Student: The target is Mini-ribonuclease 3 from Synechococcales, and the site is a mostly helical surface where leucines and aromatic rings lie among charged side chains. How does a binder cover the oily patches while accommodating groups that prefer water?

The target sequence: MAGLAPSPPATALGPLQLAWLGDAVWELHQRLRRCRLPAKSQQLHQQVVEEVKAAAQARALERLEGVLTEEERDLVRRGRNRSGRGPRNGDPGAYGQATGFEALLGWLFLHDPPRLAELLDHLKENDP

The starting design, a 63-residue minibinder: PTQLERLLMEAKKAVEKLKGKIYRAGVYDFENFGPFNKKDFNEFVSKHTKNADDLFAHFMKDV

Here is the predicted structure of the unmutated complex.
Amino acid sequence: MAGLAPSPPATALGPLQLAWLGDAVWELHQRLRRCRLPAKSQQLHQQVVEEVKAAAQARALERLEGVLTEEERDLVRRGRNRSGRGPRNGDPGAYGQATGFEALLGWLFLHDPPRLAELLDHLKENDP
Amino acid sequence: PTQLERLLMEAKKAVEKLKGKIYRAGVYDFENFGPFNKKDFNEFVSKHTKNADDLFAHFMKDV
Repeated sequence: MAGLAPSPPATALGPLQLAWLGDAVWELHQRLRRCRLPAKSQQLHQQVVEEVKAAAQARALERLEGVLTEEERDLVRRGRNRSGRGPRNGDPGAYGQATGFEALLGWLFLHDPPRLAELLDHLKENDP
Repeated sequence: PTQLERLLMEAKKAVEKLKGKIYRAGVYDFENFGPFNKKDFNEFVSKHTKNADDLFAHFMKDV
């Protein structure tokens, strides 16, 4: 996909709004993939809590590095550049990476859902 | 409820959260990027709430 050119009409979203959407997409993915696992529900819930944290998202983004297109990498950079400092006790680098990751997921959800599914399947297949 | 039923309830809540954020994203465009067109807003929300349901269905095939 070319850059984040606005859709006519007024559907153009900035990187932070895309990250709002991506946050929900990532949580949905993490909950759905655990519906078939045999572990106890409290353990599965805690795993979801950990996967939605910035550090886990930054690691997920690292695992996508080799398969992103240049346009997707540019989107991640724009999300990272628009991120704030993050939580006071958190890692600002991981927070920026997580914001970029979420912006990517949000953008793909709106503009290329098959590609979104492809990337999420890639992460699932390479999950330890 | 069974463990599977509880997990599916949480996934359904995540779908509804995504749908709510789709609505808010449409409202944000109205406030920040020019004259709001109600038809385009409704199309945005309808299209992407359907996309959320399709994404849910895609990943449920692996369950």

Tutor: It lays two helices across the site, and we can compare side chains along them. Each trial mutates the best design so far, called the template. All structures and changes in binding here come from a model's predictions, with nothing measured at the bench.

Student: What happens with A11M/F59L?

Tutor: The modelled interface deteriorates. In the template, A11 on helix 1 rests against target L32, and F59 on helix 2 meets target H29, L32 and L120. The variant cannot be placed reliably, so its contacts are unknown. Methionine may crowd a space that suits alanine, but the pair does not separate the two effects.

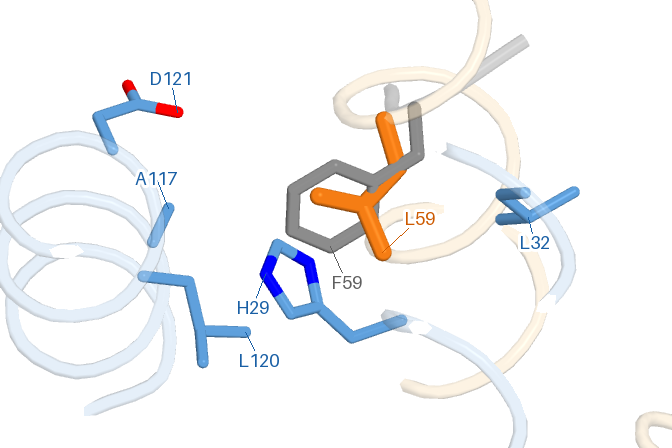
F59L near target H29, L32 and L120, with the old side chain gray, the new one orange and target residues blue. Dashes in these pictures mark polar contacts in a single prediction; only those that persist from model to model count as bonds in the text.

Student: And I22F/F33S?

Tutor: It comes out far behind in the prediction. Binder I22, on helix 1, sits against target F109, while F33 in the loop only grazes target A12. With no dependable pose for the variant, one can only suggest that a ring is too bulky at 22, or that the loop needs its phenylalanine to hold its shape.

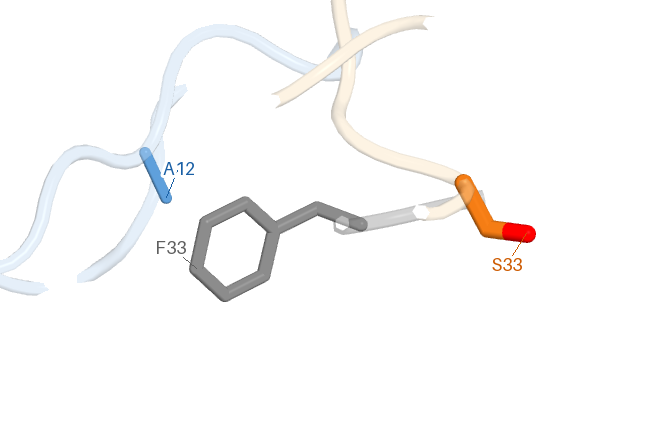
F33S beside target A12, with the variant laid onto the template's pose.

Student: What does D29L do?

Tutor: It brings a large predicted gain and becomes the template. The aspartate on helix 1 touches target A10, whereas leucine lies against target A12 and L13. A carboxylate is costly to pull out of water beside nonpolar groups, so the benefit may come from removing the charge as much as from the new packing.

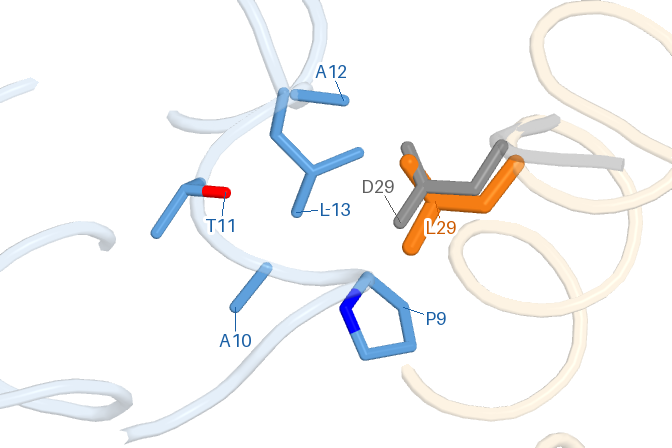
D29L among target P9, A10, A12 and L13.

Student: What about F59L alone, on that template?

Tutor: The modelled interface improves, and the mutation is kept. Leucine retains target H29 and L32 and exchanges L120 for L28, while binder L55 also reaches target L28. The smaller side chain probably lets helix 2 settle more comfortably. This casts suspicion on A11M in the earlier pair, although the template differs.

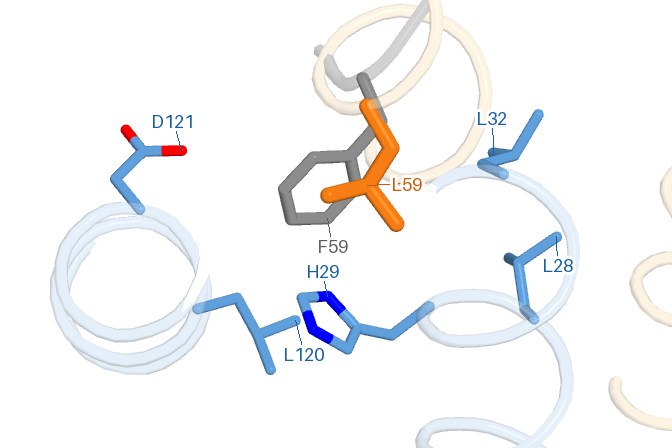
F59L with target L28, H29, L32 and L120.

Student: How does L8V/H58F fare?

Tutor: It is a much poorer predicted binder. On helix 1, L8 touches target C35, but the shorter valine finds no lasting partner. On helix 2, phenylalanine keeps the contact with target A117 but cannot make histidine's hydrogen bond to target D121. The salt bridge from binder K17 to target D23 also disappears. Either mutation could be responsible.

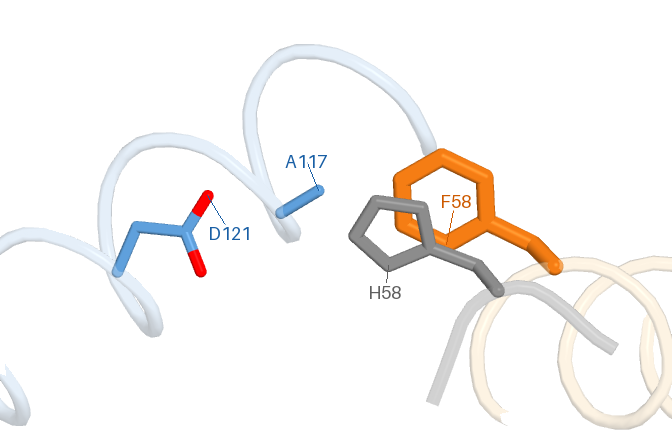
H58F beside target A117 and D121.

Student: Suppose position 59 takes a histidine, L59H?

Tutor: That gives a large predicted loss. Histidine keeps target L32 and gains a backbone hydrogen bond to target R36, but gives up L28 and H29. Binder L55, F56 and M60 each lose a contact with a target leucine too. A polar ring seems to unsettle this hydrophobic cluster, so L59 stays.

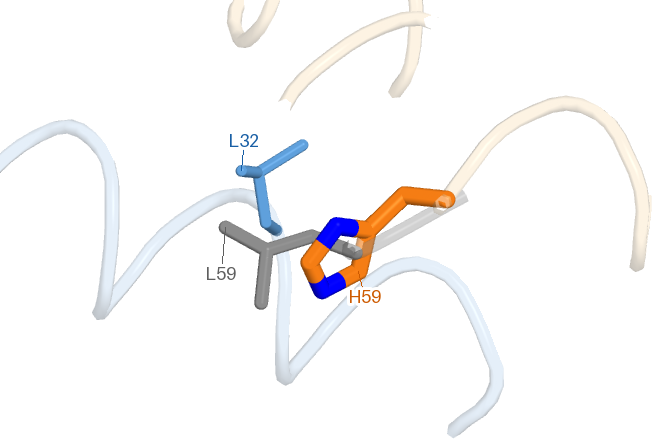
L59H beside target L32, with the old binder laid onto the new pose.

Student: What comes of L18F/F44R?

Tutor: The modelled interface deteriorates sharply. In the template, L18 on helix 1 nestles among target A24, V25 and F109, and F44 on helix 2 covers target L110. No trustworthy arrangement emerges for the variant. Extra bulk at 18 and a charge beside a leucine at 44 are both plausible causes.

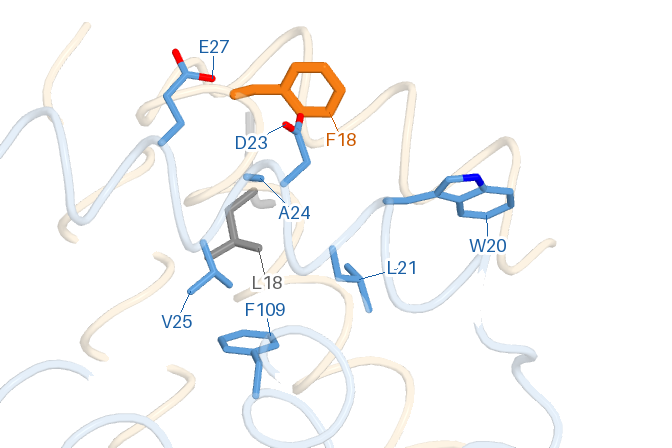
L18F near target A24, V25 and F109, with the variant laid onto the template's pose.

Student: And K21R/A25L, both on helix 1?

Tutor: This pair comes out ahead in the prediction, and both mutations carry forward. Arginine does what lysine does, lying against target W20, hydrogen bonding to its backbone and pairing with target D23. At 25, alanine reaches only target L13, while leucine also reaches Q17, W20 and L21. Filling that space is the likelier explanation, though neither mutation is tested alone.

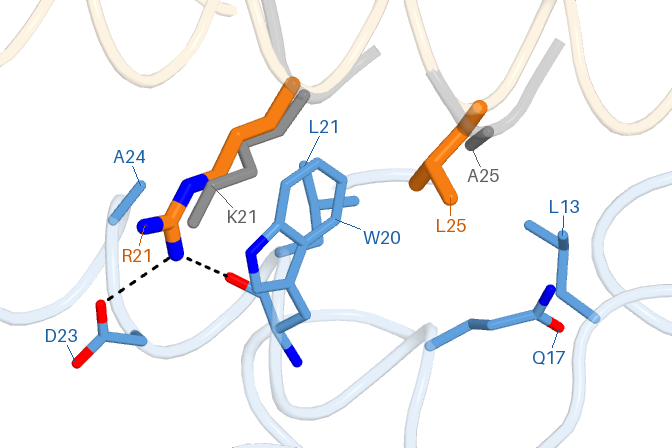
K21R/A25L with target L13, Q17, W20, L21 and D23.

Student: What follows from R21F?

Tutor: A much poorer predicted binder, so arginine remains. Phenylalanine touches target W20 and A24, but the hydrogen bond and the salt bridge to target D23 are gone, and binder R24 loses its contact with target W20. In this template the ring apparently fails to repay those losses, which need not mean that only a cation can serve here.

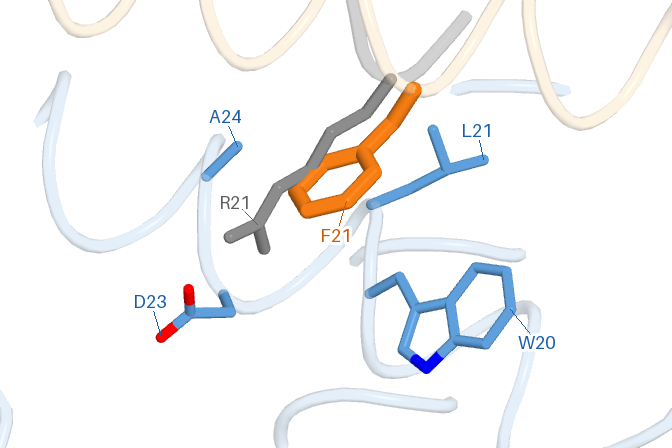
R21F near target W20, D23 and A24.

Student: How about E10M?

Tutor: The prediction is essentially unchanged, and the template keeps E10. Either side chain on helix 1 leans against target R31. Glutamate forms no salt bridge with that arginine in the model, which may be why an uncharged chain of similar reach does as well.

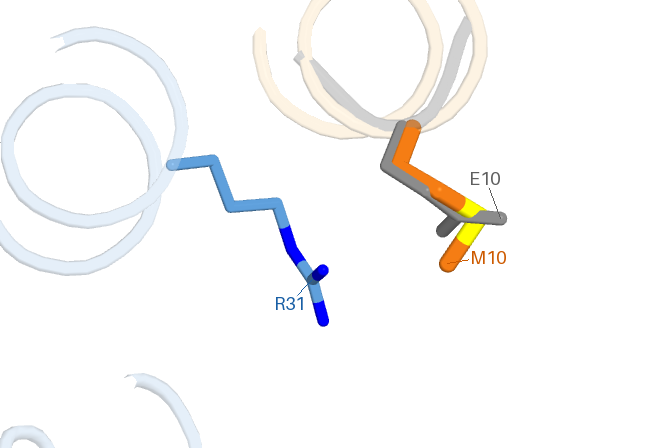
E10M beside target R31.

Student: What is the result of A14V/H48A?

Tutor: A predicted gain, and both mutations join the template. On helix 1, alanine touches only target L28, whereas valine spans A24, E27 and L28. On helix 2, shrinking H48 nearly removes its contacts with target F109 and L110, but binder N51 gains a hydrogen bond to the F109 backbone and a contact with target P113. Better filling at 14, more room near 48, or both could account for it.

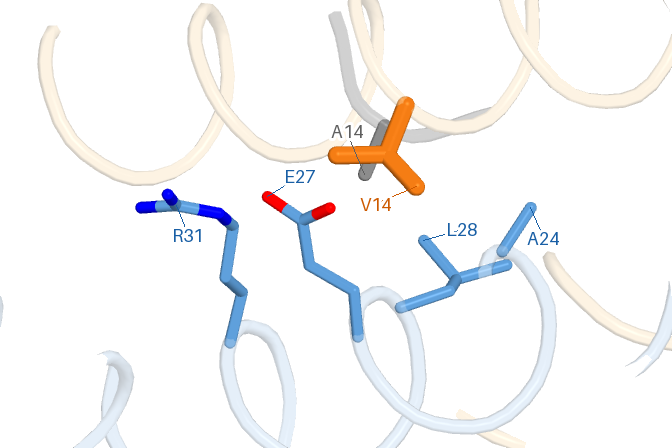
A14V with target A24, E27 and L28.

Student: And K17L?

Tutor: It comes out level in the prediction, so K17 is retained. The lysine on helix 1 forms a salt bridge with target E27, while leucine merely brushes target A24. Salt bridges near water often contribute little overall, because both partners are well solvated when apart, and that may apply here.

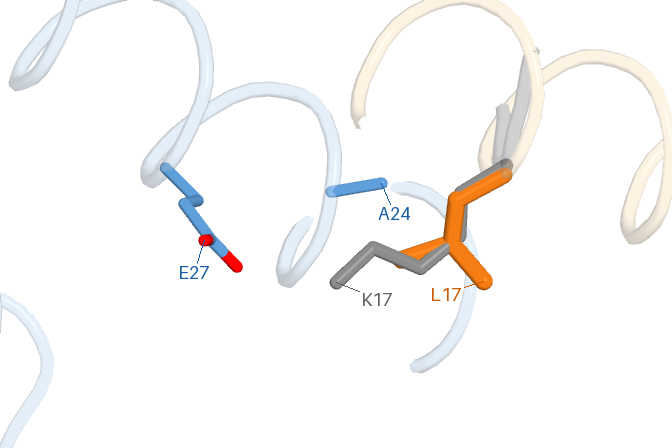
K17L near target A24 and E27.

Student: Back at position 29, what does L29H do?

Tutor: The modelled interface holds about steady, and the template keeps leucine. Histidine still touches target P9 but lets go of A12 and L13, and binder L25 and Y28 lose target L13 as well. Since that costs so little, the earlier gain from D29L may owe more to removing aspartate than to leucine itself.

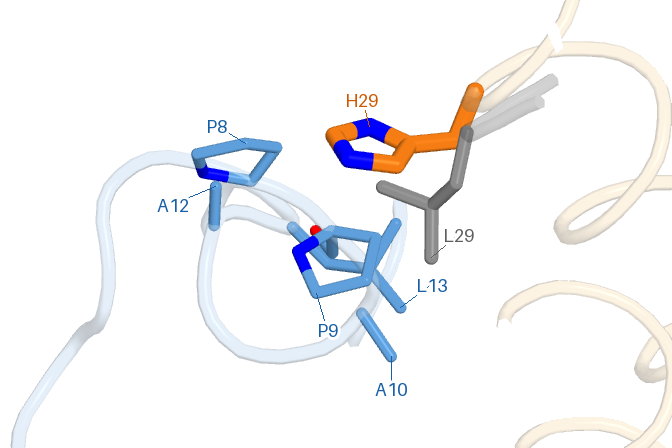
L29H among target P9, A12 and L13.

Student: What happens with L8G?

Tutor: It falls behind in the prediction and is not kept. Leucine rests on target C35, which glycine scarcely reaches, and binder L18 also loses target L21. Glycine both removes a nonpolar contact and tends to loosen a helix, so either effect could contribute.

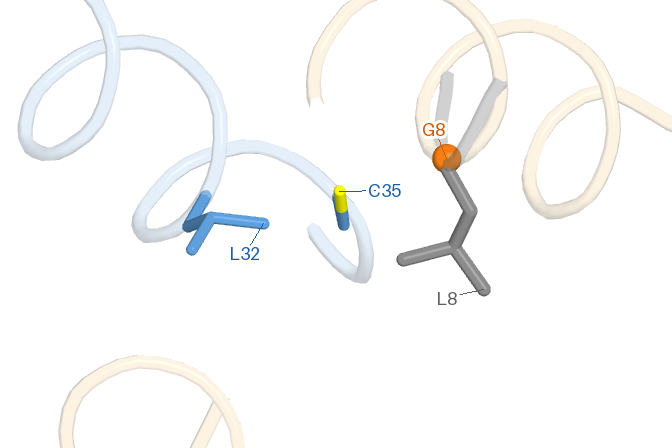
L8G near target L32 and C35.

Student: How does L7S/R21Y compare?

Tutor: There is no clear predicted gain or loss, and the template stands. Serine on helix 1 keeps leucine's contact with target C35. Tyrosine lies against target W20 and A24, without arginine's hydrogen bond or salt bridge. Phenylalanine has those same partners and fares far worse, so the contacts at 21 do not explain the difference. The hydroxyl, the accompanying serine or the newer template might, but the salt bridge is evidently dispensable in this variant.

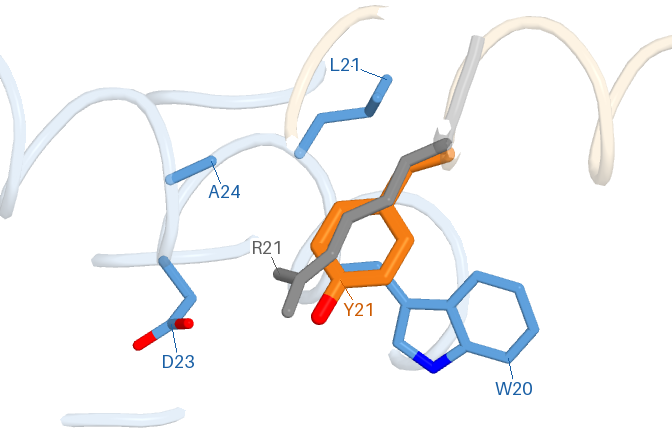
R21Y with target W20, D23 and A24.

Student: What about R24E/S46E?

Tutor: It is about as good a predicted binder as the template, which stays. Position 24 on helix 1 touches target W20 with either charge, suggesting that the carbon stretch of the side chain supplies the contact. Position 46 on helix 2 has no consistent partner on the target, before or after.

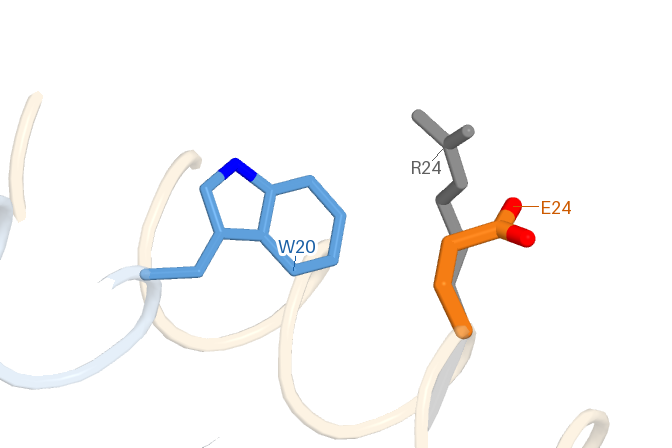
R24E beside target W20.

Student: And L8M/A48P?

Tutor: The predicted loss is large, and neither mutation is adopted. In the template, L8 meets target C35, and A48 just skims target F109 and L110. The variant has no reliable placement. Proline lacks the backbone NH that a helix needs, so disruption of helix 2 is the natural suspect, although methionine cannot be cleared.

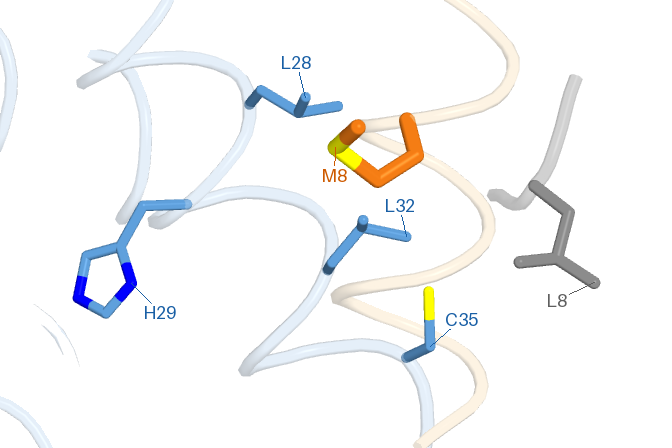
L8M near target L32 and C35, with the variant laid onto the template's pose.

Student: Which design ranks highest overall?

Tutor: The one carrying A14V/K21R/A25L/D29L/H48A/F59L. It is a far better predicted binder than the start, and its interface is modelled with confidence.

Its sequence: PTQLERLLMEAKKVVEKLKGRIYRLGVYLFENFGPFNKKDFNEFVSKATKNADDLFAHLMKDV

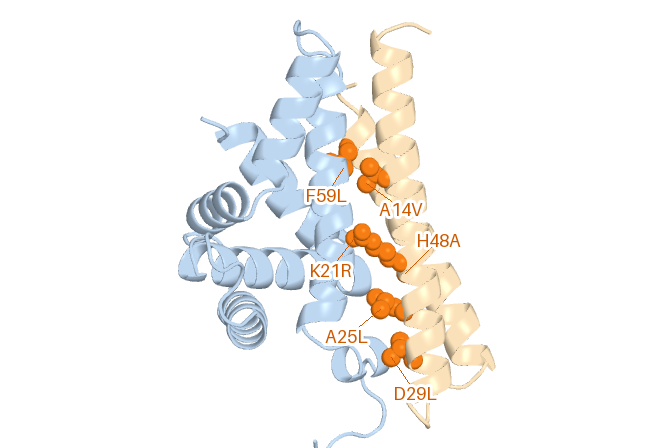
The whole final complex, with the target pale blue, the binder pale orange and side chains that differ from the start as orange spheres.

Student: So what does this target want from a binder?

Tutor: The predictions favor a continuous nonpolar face with side chains sized to fit. Along binder helix 1, L8 covers target C35, a small A11 meets target L32, V14 and V15 meet target L28, and L18 and I22 meet target F109. Binder L25 fills the space by target L13, W20 and L21, and position 29 does well with leucine or histidine in place of aspartate. On helix 2, F44 and L55 extend that face, and position 59 prefers leucine to phenylalanine or histidine. The support for V14, R21, L25 and A48 comes from paired mutations.

Polar contacts border this face, with binder R21 pairing with target D23, N51 bonding to the backbone of target F109, and H58 to target D121. The charges at binder positions 10, 17 and 24 look negotiable, and tyrosine is tolerated at 21 alongside L7S.

The predictions argue against glycine at 8, phenylalanine at 21, aspartate at 29 and histidine at 59. More tentatively, since the evidence comes from pairs, they discourage extra bulk at 11, 18 or 22, a charge at 44, loss of the hydrogen bond at 58, and proline within helix 2.